Changing a minibinder against a bacterial dehydratase

The target is bacterial 3-hydroxydecanoyl-[acyl-carrier-protein] dehydratase.

Target sequence: MFGPGNAQLPVSNMLMLDRITKITDDSGKYSKGEIIGELDINPDLWFFQCHFPGDPVMPGCLGLDAMWQMVGFFLAWIGNPGHGRALGVGEVKFTGQVLPSAKKITYRIDMRRVISRKLVLGVADGSVELDGREIYLAKNLQVGLFTSTDHF

Starting binder sequence: QLTLLELNLMLFEDLVESMRRRAPEVARLLRAKGFTARFESSIRPNDDDSVTAKAAMVYEDPDGELSYELAVV

Predicted structure:
Amino acid sequence: MFGPGNAQLPVSNMLMLDRITKITDDSGKYSKGEIIGELDINPDLWFFQCHFPGDPVMPGCLGLDAMWQMVGFFLAWIGNPGHGRALGVGEVKFTGQVLPSAKKITYRIDMRRVISRKLVLGVADGSVELDGREIYLAKNLQVGLFTSTDHF
Amino acid sequence: QLTLLELNLMLFEDLVESMRRRAPEVARLLRAKGFTARFESSIRPNDDDSVTAKAAMVYEDPDGELSYELAVV
């Protein structure tokens, strides 16, 4: 299912996902697919050193990037070629913070729809959980797949 | 220390700016596939110190019945 040039997670200092623990094409809130991922947290993670000095907190945009990456991963996992690009998010809300004292966060993606026409498009809802509480909520995350995407 | 509202506004401004910087390339990729494309964004505070943000490409397939954009809340 995974191969070079298809369905790869981006190689960057913004890879904010340690593992995928569930991926399906028929479960989740809309019965259209579900992806669950985890990131282990410790005080030595790079972003705590620079965001912000004296007041370390995980940047919320890194969580959104991870969720867009998970949607792109799903699209490739069901068999589509190409590389993902975030097309946007319809609504996002942050109601909690990930501090260096946290142990683990859980990303949850519920696929709403996949369109496989001249654009392969995934639309999903996402959340970040810390200690069983949703702290980030995103609605209508969209990712499109493109065949000329390069990674550097 | 930042208030919750100030932190939320900073984080959403960063999100919108990140998407705005990506938008020209994403628009080019969409146009190469035959879509129209433009970037739209907004940030507004809510009564409870939370923030509603939207940052999305708006794109249409001229050969389709109706295009739809990302949900704008």
């Amino acid at each position: 299912m995974f191969g070079p040039g298809n369905a790869q997670l981006p190689v960057s200092n913004m890879l904010m996902l340690d593992r995928i623990t569930k991926i399906t094409d028929d479960s989740g809130k809309y019965s259209k697919g579900e992806i669950i991922g985890e990131l282990d947290i410790n005080p030595d993670l790079w972003f705590f050193q620079c965001h912000f000095p004296g007041d370390p907190v995980m940047p919320g945009c890194l969580g959104l990037d991870a969720m867009w990456q998970m949607v792109g991963f799903f699209l490739a996992w069901i068999g589509n070629p190409g590389h993902g690009r975030a097309l946007g998010v319809g609504e996002v809300k942050f109601t909690g913070q990930v501090l260096p004292s946290a142990k683990k966060i859980t990303y949850r993606i519920d696929m709403r729809r996949v369109i496989s026409r001249k654009l392969v498009l995934g639309v999903a809802d996402g959340s970040v959980e810390l200690d069983g509480r949703e702290i980030y909520l995103a609605k209508n995350l969209q990712v499109g797949l493109f065949t000329s995407t390069d990674h550097f | 220390q930042l208030t919750l509202l100030e932190l939320n506004l900073m984080l959403f401004e960063d999100l919108v700016e990140s998407m705005r910087r990506r938008a020209p390339e994403v628009a080019r990729l969409l146009r190469a596939k035959g879509f129209t494309a433009r970037f739209e964004s907004s940030i507004r505070p809510n009564d409870d110190d939370s923030v509603t943000a939207k940052a999305a490409m708006v794109y249409e397939d001229p050969d389709g019945e109706l295009s739809y954009e990302l949900a704008v809340v």

All structures and outcomes here are computed predictions, with no assay behind them.

With the starting binder as the reference, may I ask whether R22→H + K33→A is bad news for predicted binding? Yes, it is. On the binder's first helix, R22 loses its salt bridge to target D65. Position 33 gives up a hydrogen bond to the target's K118 backbone, along with contact with target L119 and F146. Either loss could be responsible.

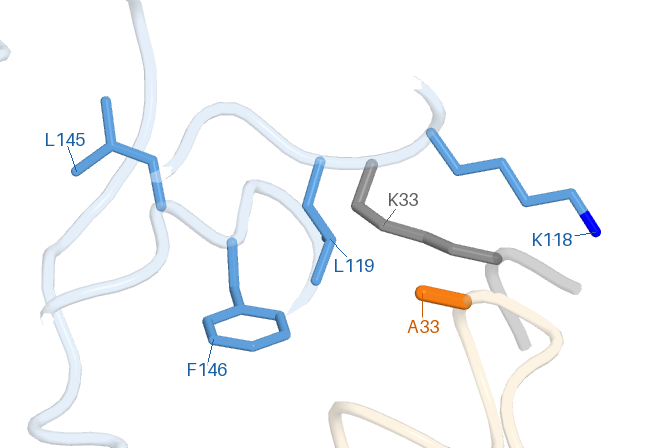
K33→A beside target K118, L119 and F146, with the old side chain gray, the new one orange and target residues blue. In every panel, a dashed line is a polar contact in that particular model; the text follows the consensus of the predictions, so the two can differ.

If F35→Q were adopted, would it be worth keeping? No, predicted binding declines sharply. This binder loop phenylalanine rests against target K118 and L119, a largely hydrocarbon contact that polar glutamine may suit poorly. The variant cannot be placed reliably on the target, so its contacts are unknown.

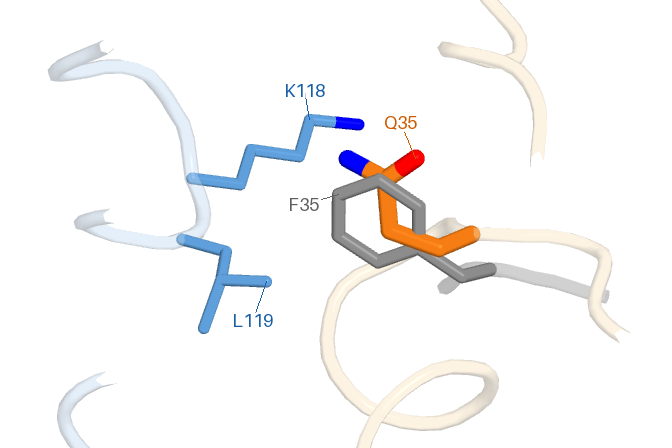
F35→Q beside target K118 and L119.

Does M19→E + E69→S sacrifice predicted binding strength? Yes, it does. Position 19, in the binder's first helix, still meets target W68, but now brings a negative charge near target D65, plausibly repelling it. Position 69, in the second helix, loses only a glancing contact with target Q142.

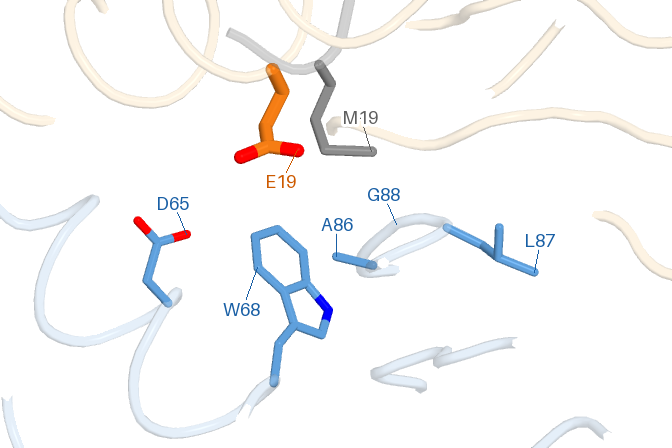
M19→E near target D65 and W68.

Suppose G34→I + Y59→E were introduced. What would happen? Binding is predicted to weaken greatly. In the reference, loop residue G34 grazes target K118, while strand residue Y59 lies against target L87 and hydrogen-bonds to target Q142. Losing glycine's flexibility or tyrosine's ring could matter, but the variant's placement is too uncertain to tell.

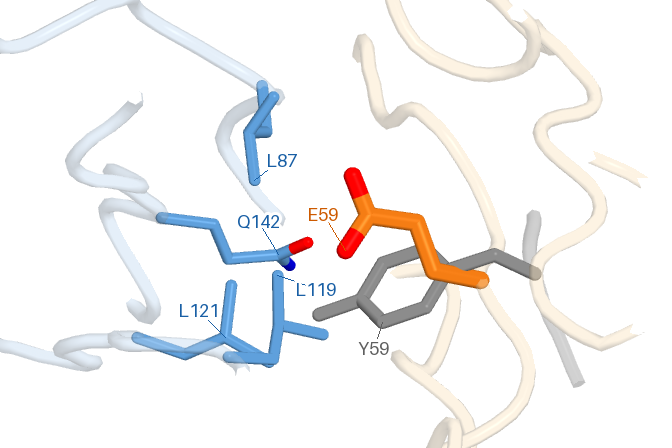
Y59→E near target L87, L121 and Q142.

Is F35→S bad news for predicted binding? Yes, very bad. Serine fails to hold target K118 and L119. Binder K33 also loses target L119, and binder D61 loses its salt bridge to target K118. Both polar replacements fare badly, suggesting that the ring supports this whole corner of the interface.

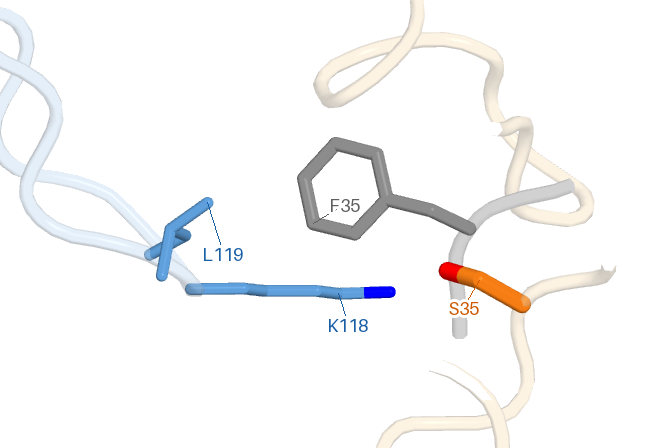
F35→S beside target K118 and L119.

Would L29→M + M57→W be worth keeping? No, modelled binding declines steeply. Yet binder helix position 29 still touches target R85 and F146, and strand position 57 keeps its backbone hydrogen bond and contact with target L87. The contacts do not explain this drop.

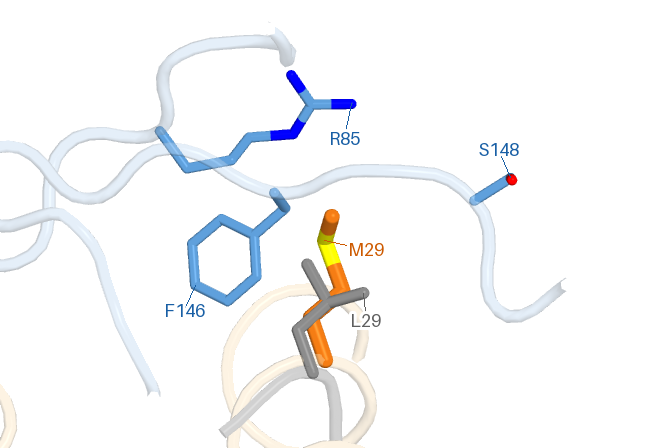
L29→M beside target R85 and F146.

Does Q1→H + V51→Y sacrifice predicted strength? No, it improves, and this variant becomes the reference. The binder's first residue has no lasting target contact either way. Strand position 51 only skims target V92 and K93, and now F94 too, while binder L66 gains contact with target I115. These small differences leave the cause unclear.

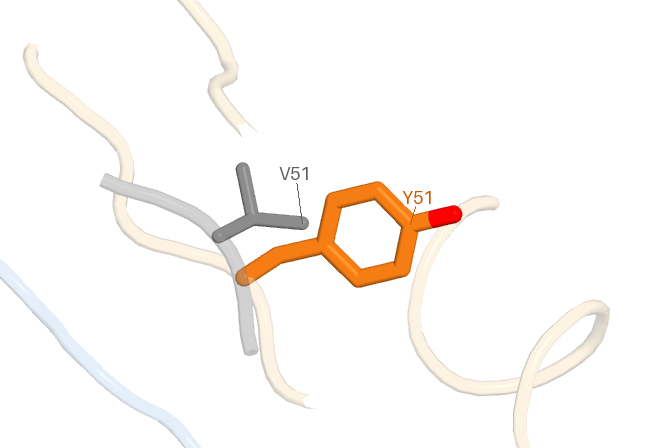
V51→Y, with no target residue close enough to draw.

Suppose F12→A were introduced. What would happen? Predicted binding improves greatly, and the change joins the reference. From the binder's first helix, phenylalanine touches target V92, K93 and F94, whereas alanine reaches only F94. Although some binder strand contacts go, binder L15 now meets target F94 and binder M19 meets target G88. The smaller side chain probably lets the helix settle more snugly.

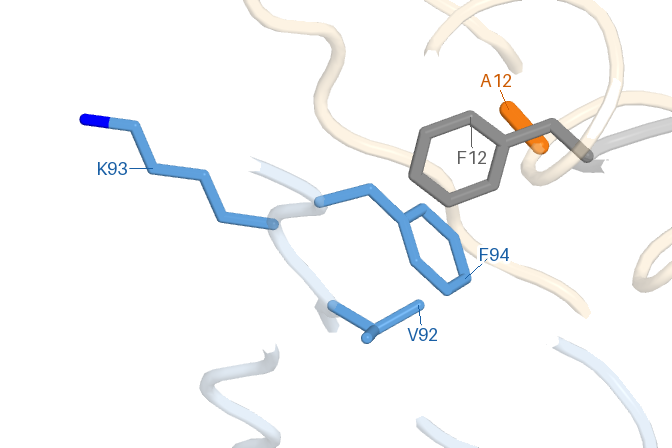
F12→A beside target V92, K93 and F94.

May I ask whether A56→L + Y59→P is bad news? Yes, predicted binding worsens. On the binder's strand, leucine makes fuller contact with target L87, G88 and V89 and reaches Q142. Proline touches target L87 but lacks tyrosine's hydrogen bond to target Q142. That loss, or proline's poor fit in strands, may outweigh the added contacts.

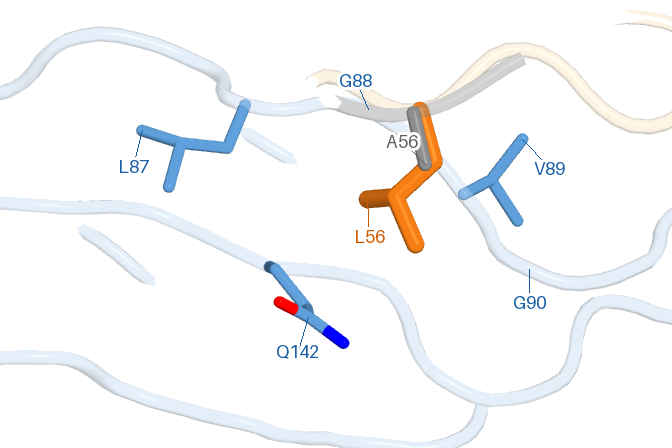
A56→L beside target L87, G88, V89 and Q142.

If L15→R were adopted, would it be worth keeping? No, predicted binding falls a long way. This leucine in the binder's first helix nestles among target L64, W68 and F94. Arginine reaches target G60 and Y136 but leaves W68, and putting its charge in such a hydrophobic patch is probably costly.

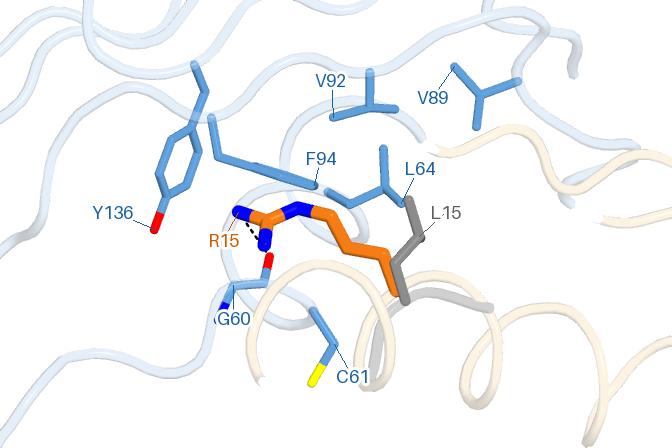
L15→R among target G60, L64, F94 and Y136.

Does S18→I + Y68→S sacrifice predicted strength? No, it is roughly preserved, and the reference stays. Isoleucine in the binder's first helix firms up a faint contact with target C61, while serine in the second helix nearly lets go of target Q142. The effects may cancel, or both may be small.

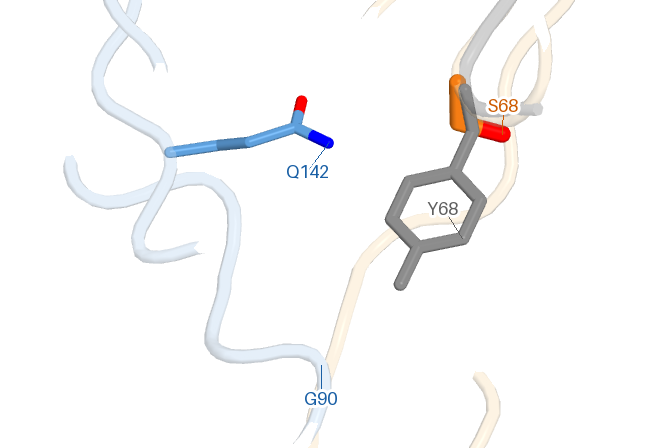
Y68→S near target G90 and Q142.

Suppose we introduce L29→W + E65→W. What follows? Binding is expected to weaken greatly. Binder position 29 keeps target F146 but trades R85 and H151 for target L87, L119, G144 and L145. Binder L30 and K33 both lose target F146, hinting at crowding. Binder loop position 65 also loses its backbone hydrogen bond to target R117, so the blame may be shared.

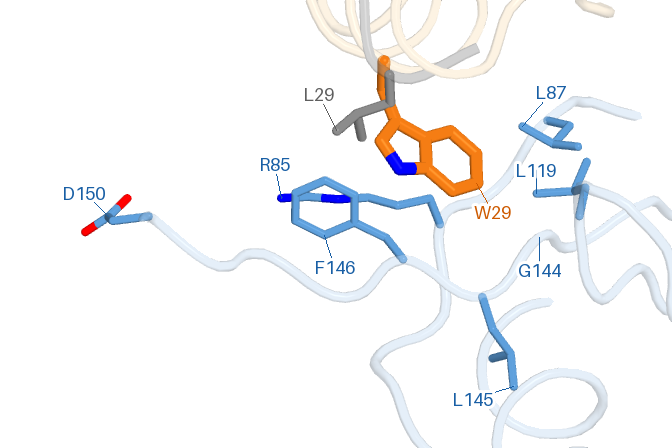
L29→W among target R85, L87, L119 and F146.

Is A12→W + R22→M bad news for predicted binding? Yes, by a wide margin. Tryptophan merely grazes target F94, and binder L15 loses that residue, which fits the idea that bulk at position 12 unseats the helix. But methionine also removes the salt bridge to target D65, and the two effects cannot be separated.

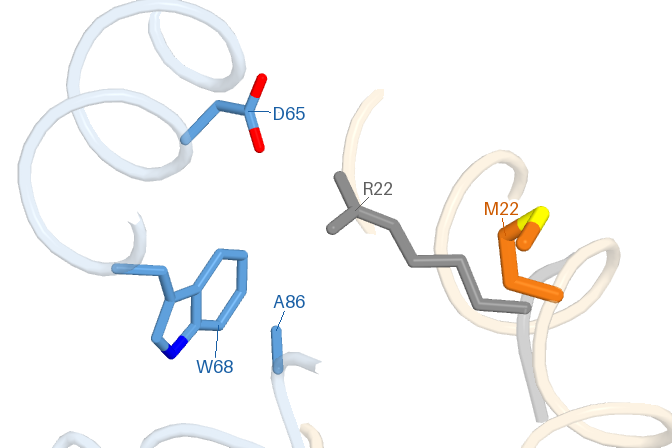
R22→M near target D65, W68 and A86.

Would L29→V + L66→T be worth adopting? No, computed binding declines sharply. The shorter valine retains target F146 but no longer reaches R85 or H151. In a binder loop, threonine gives up leucine's hydrophobic contacts with target I115 and L121.

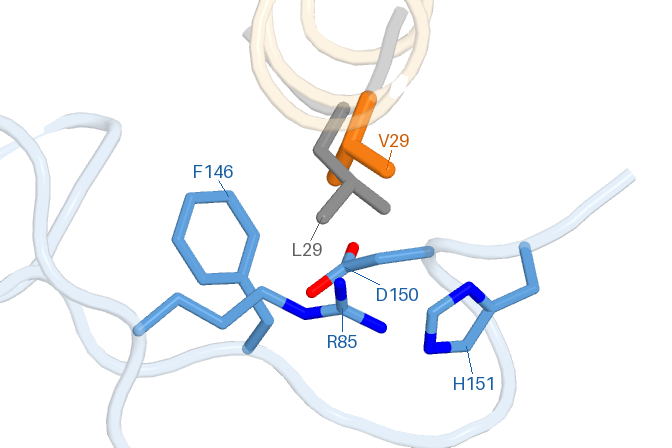
L29→V near target R85, F146 and H151.

Does L66→K sacrifice predicted strength? No, it stays about level, and the reference is unchanged. Lysine also lets go of target I115 and L121, though binder Y59 picks up target L87 and L121. The leucine seems dispensable, which points toward L29→V as the likelier problem in the preceding variant.

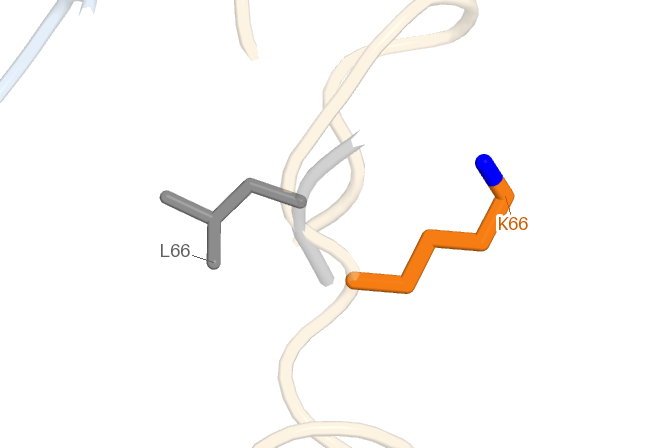
L66→K, with the old binder laid onto the new pose and no target residue close enough to draw.

Suppose L11→A + V73→Q were introduced. What would happen? Predicted binding improves, and both changes are kept. In the binder's first helix, alanine retains target F94 while releasing G60 and Y136, and binder N8 gains a hydrogen bond to the target's G96 backbone. The binder's terminal residue keeps its backbone hydrogen bond to target R113 and adds one to R112. Either change could account for the gain.

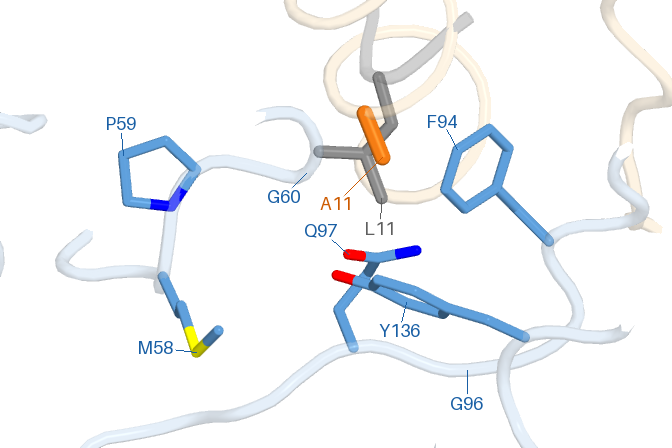
L11→A near target G60, F94, G96 and Y136.

The best design overall carries Q1→H + L11→A + F12→A + V51→Y + V73→Q. It is predicted to bind far better than the start, with a confidently modelled interface.

Final binder sequence: HLTLLELNLMAAEDLVESMRRRAPEVARLLRAKGFTARFESSIRPNDDDSYTAKAAMVYEDPDGELSYELAVQ

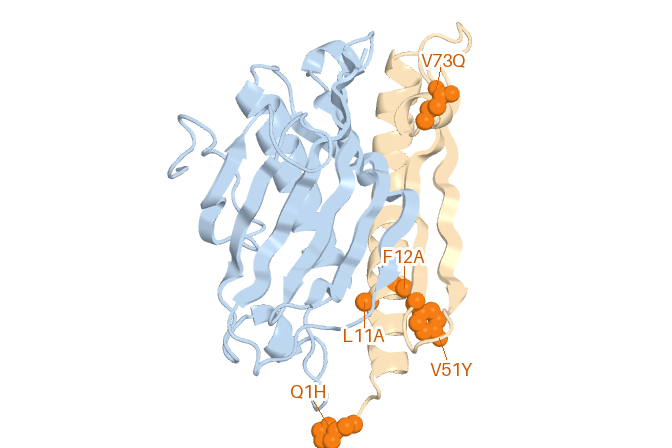
The whole final complex, with the target pale blue, the binder pale orange and side chains that differ from the start as orange spheres.

So what does this target want? The predictions favor a binder helix that is small where it faces target F94: alanine at 12 and, less certainly, at 11. They favor hydrophobic L15 against target L64, W68 and F94, and aromatic F35 against target K118 and L119. Paired changes also suggest keeping binder M19 against target W68, positive R22 opposite target D65, medium-sized L29 against target R85 and F146, and Y59 hydrogen-bonded to target Q142. Alongside the helix, binder strand positions 51, 53, 55 and 57 pair through their backbones with target F94, V92, V89 and L87.

The predictions most clearly disfavor bulk at binder position 12, a charged arginine at 15 and polar replacements at 35. More tentatively, they argue against negative charge at 19, replacing R22 or L29, and glutamate or proline at 59.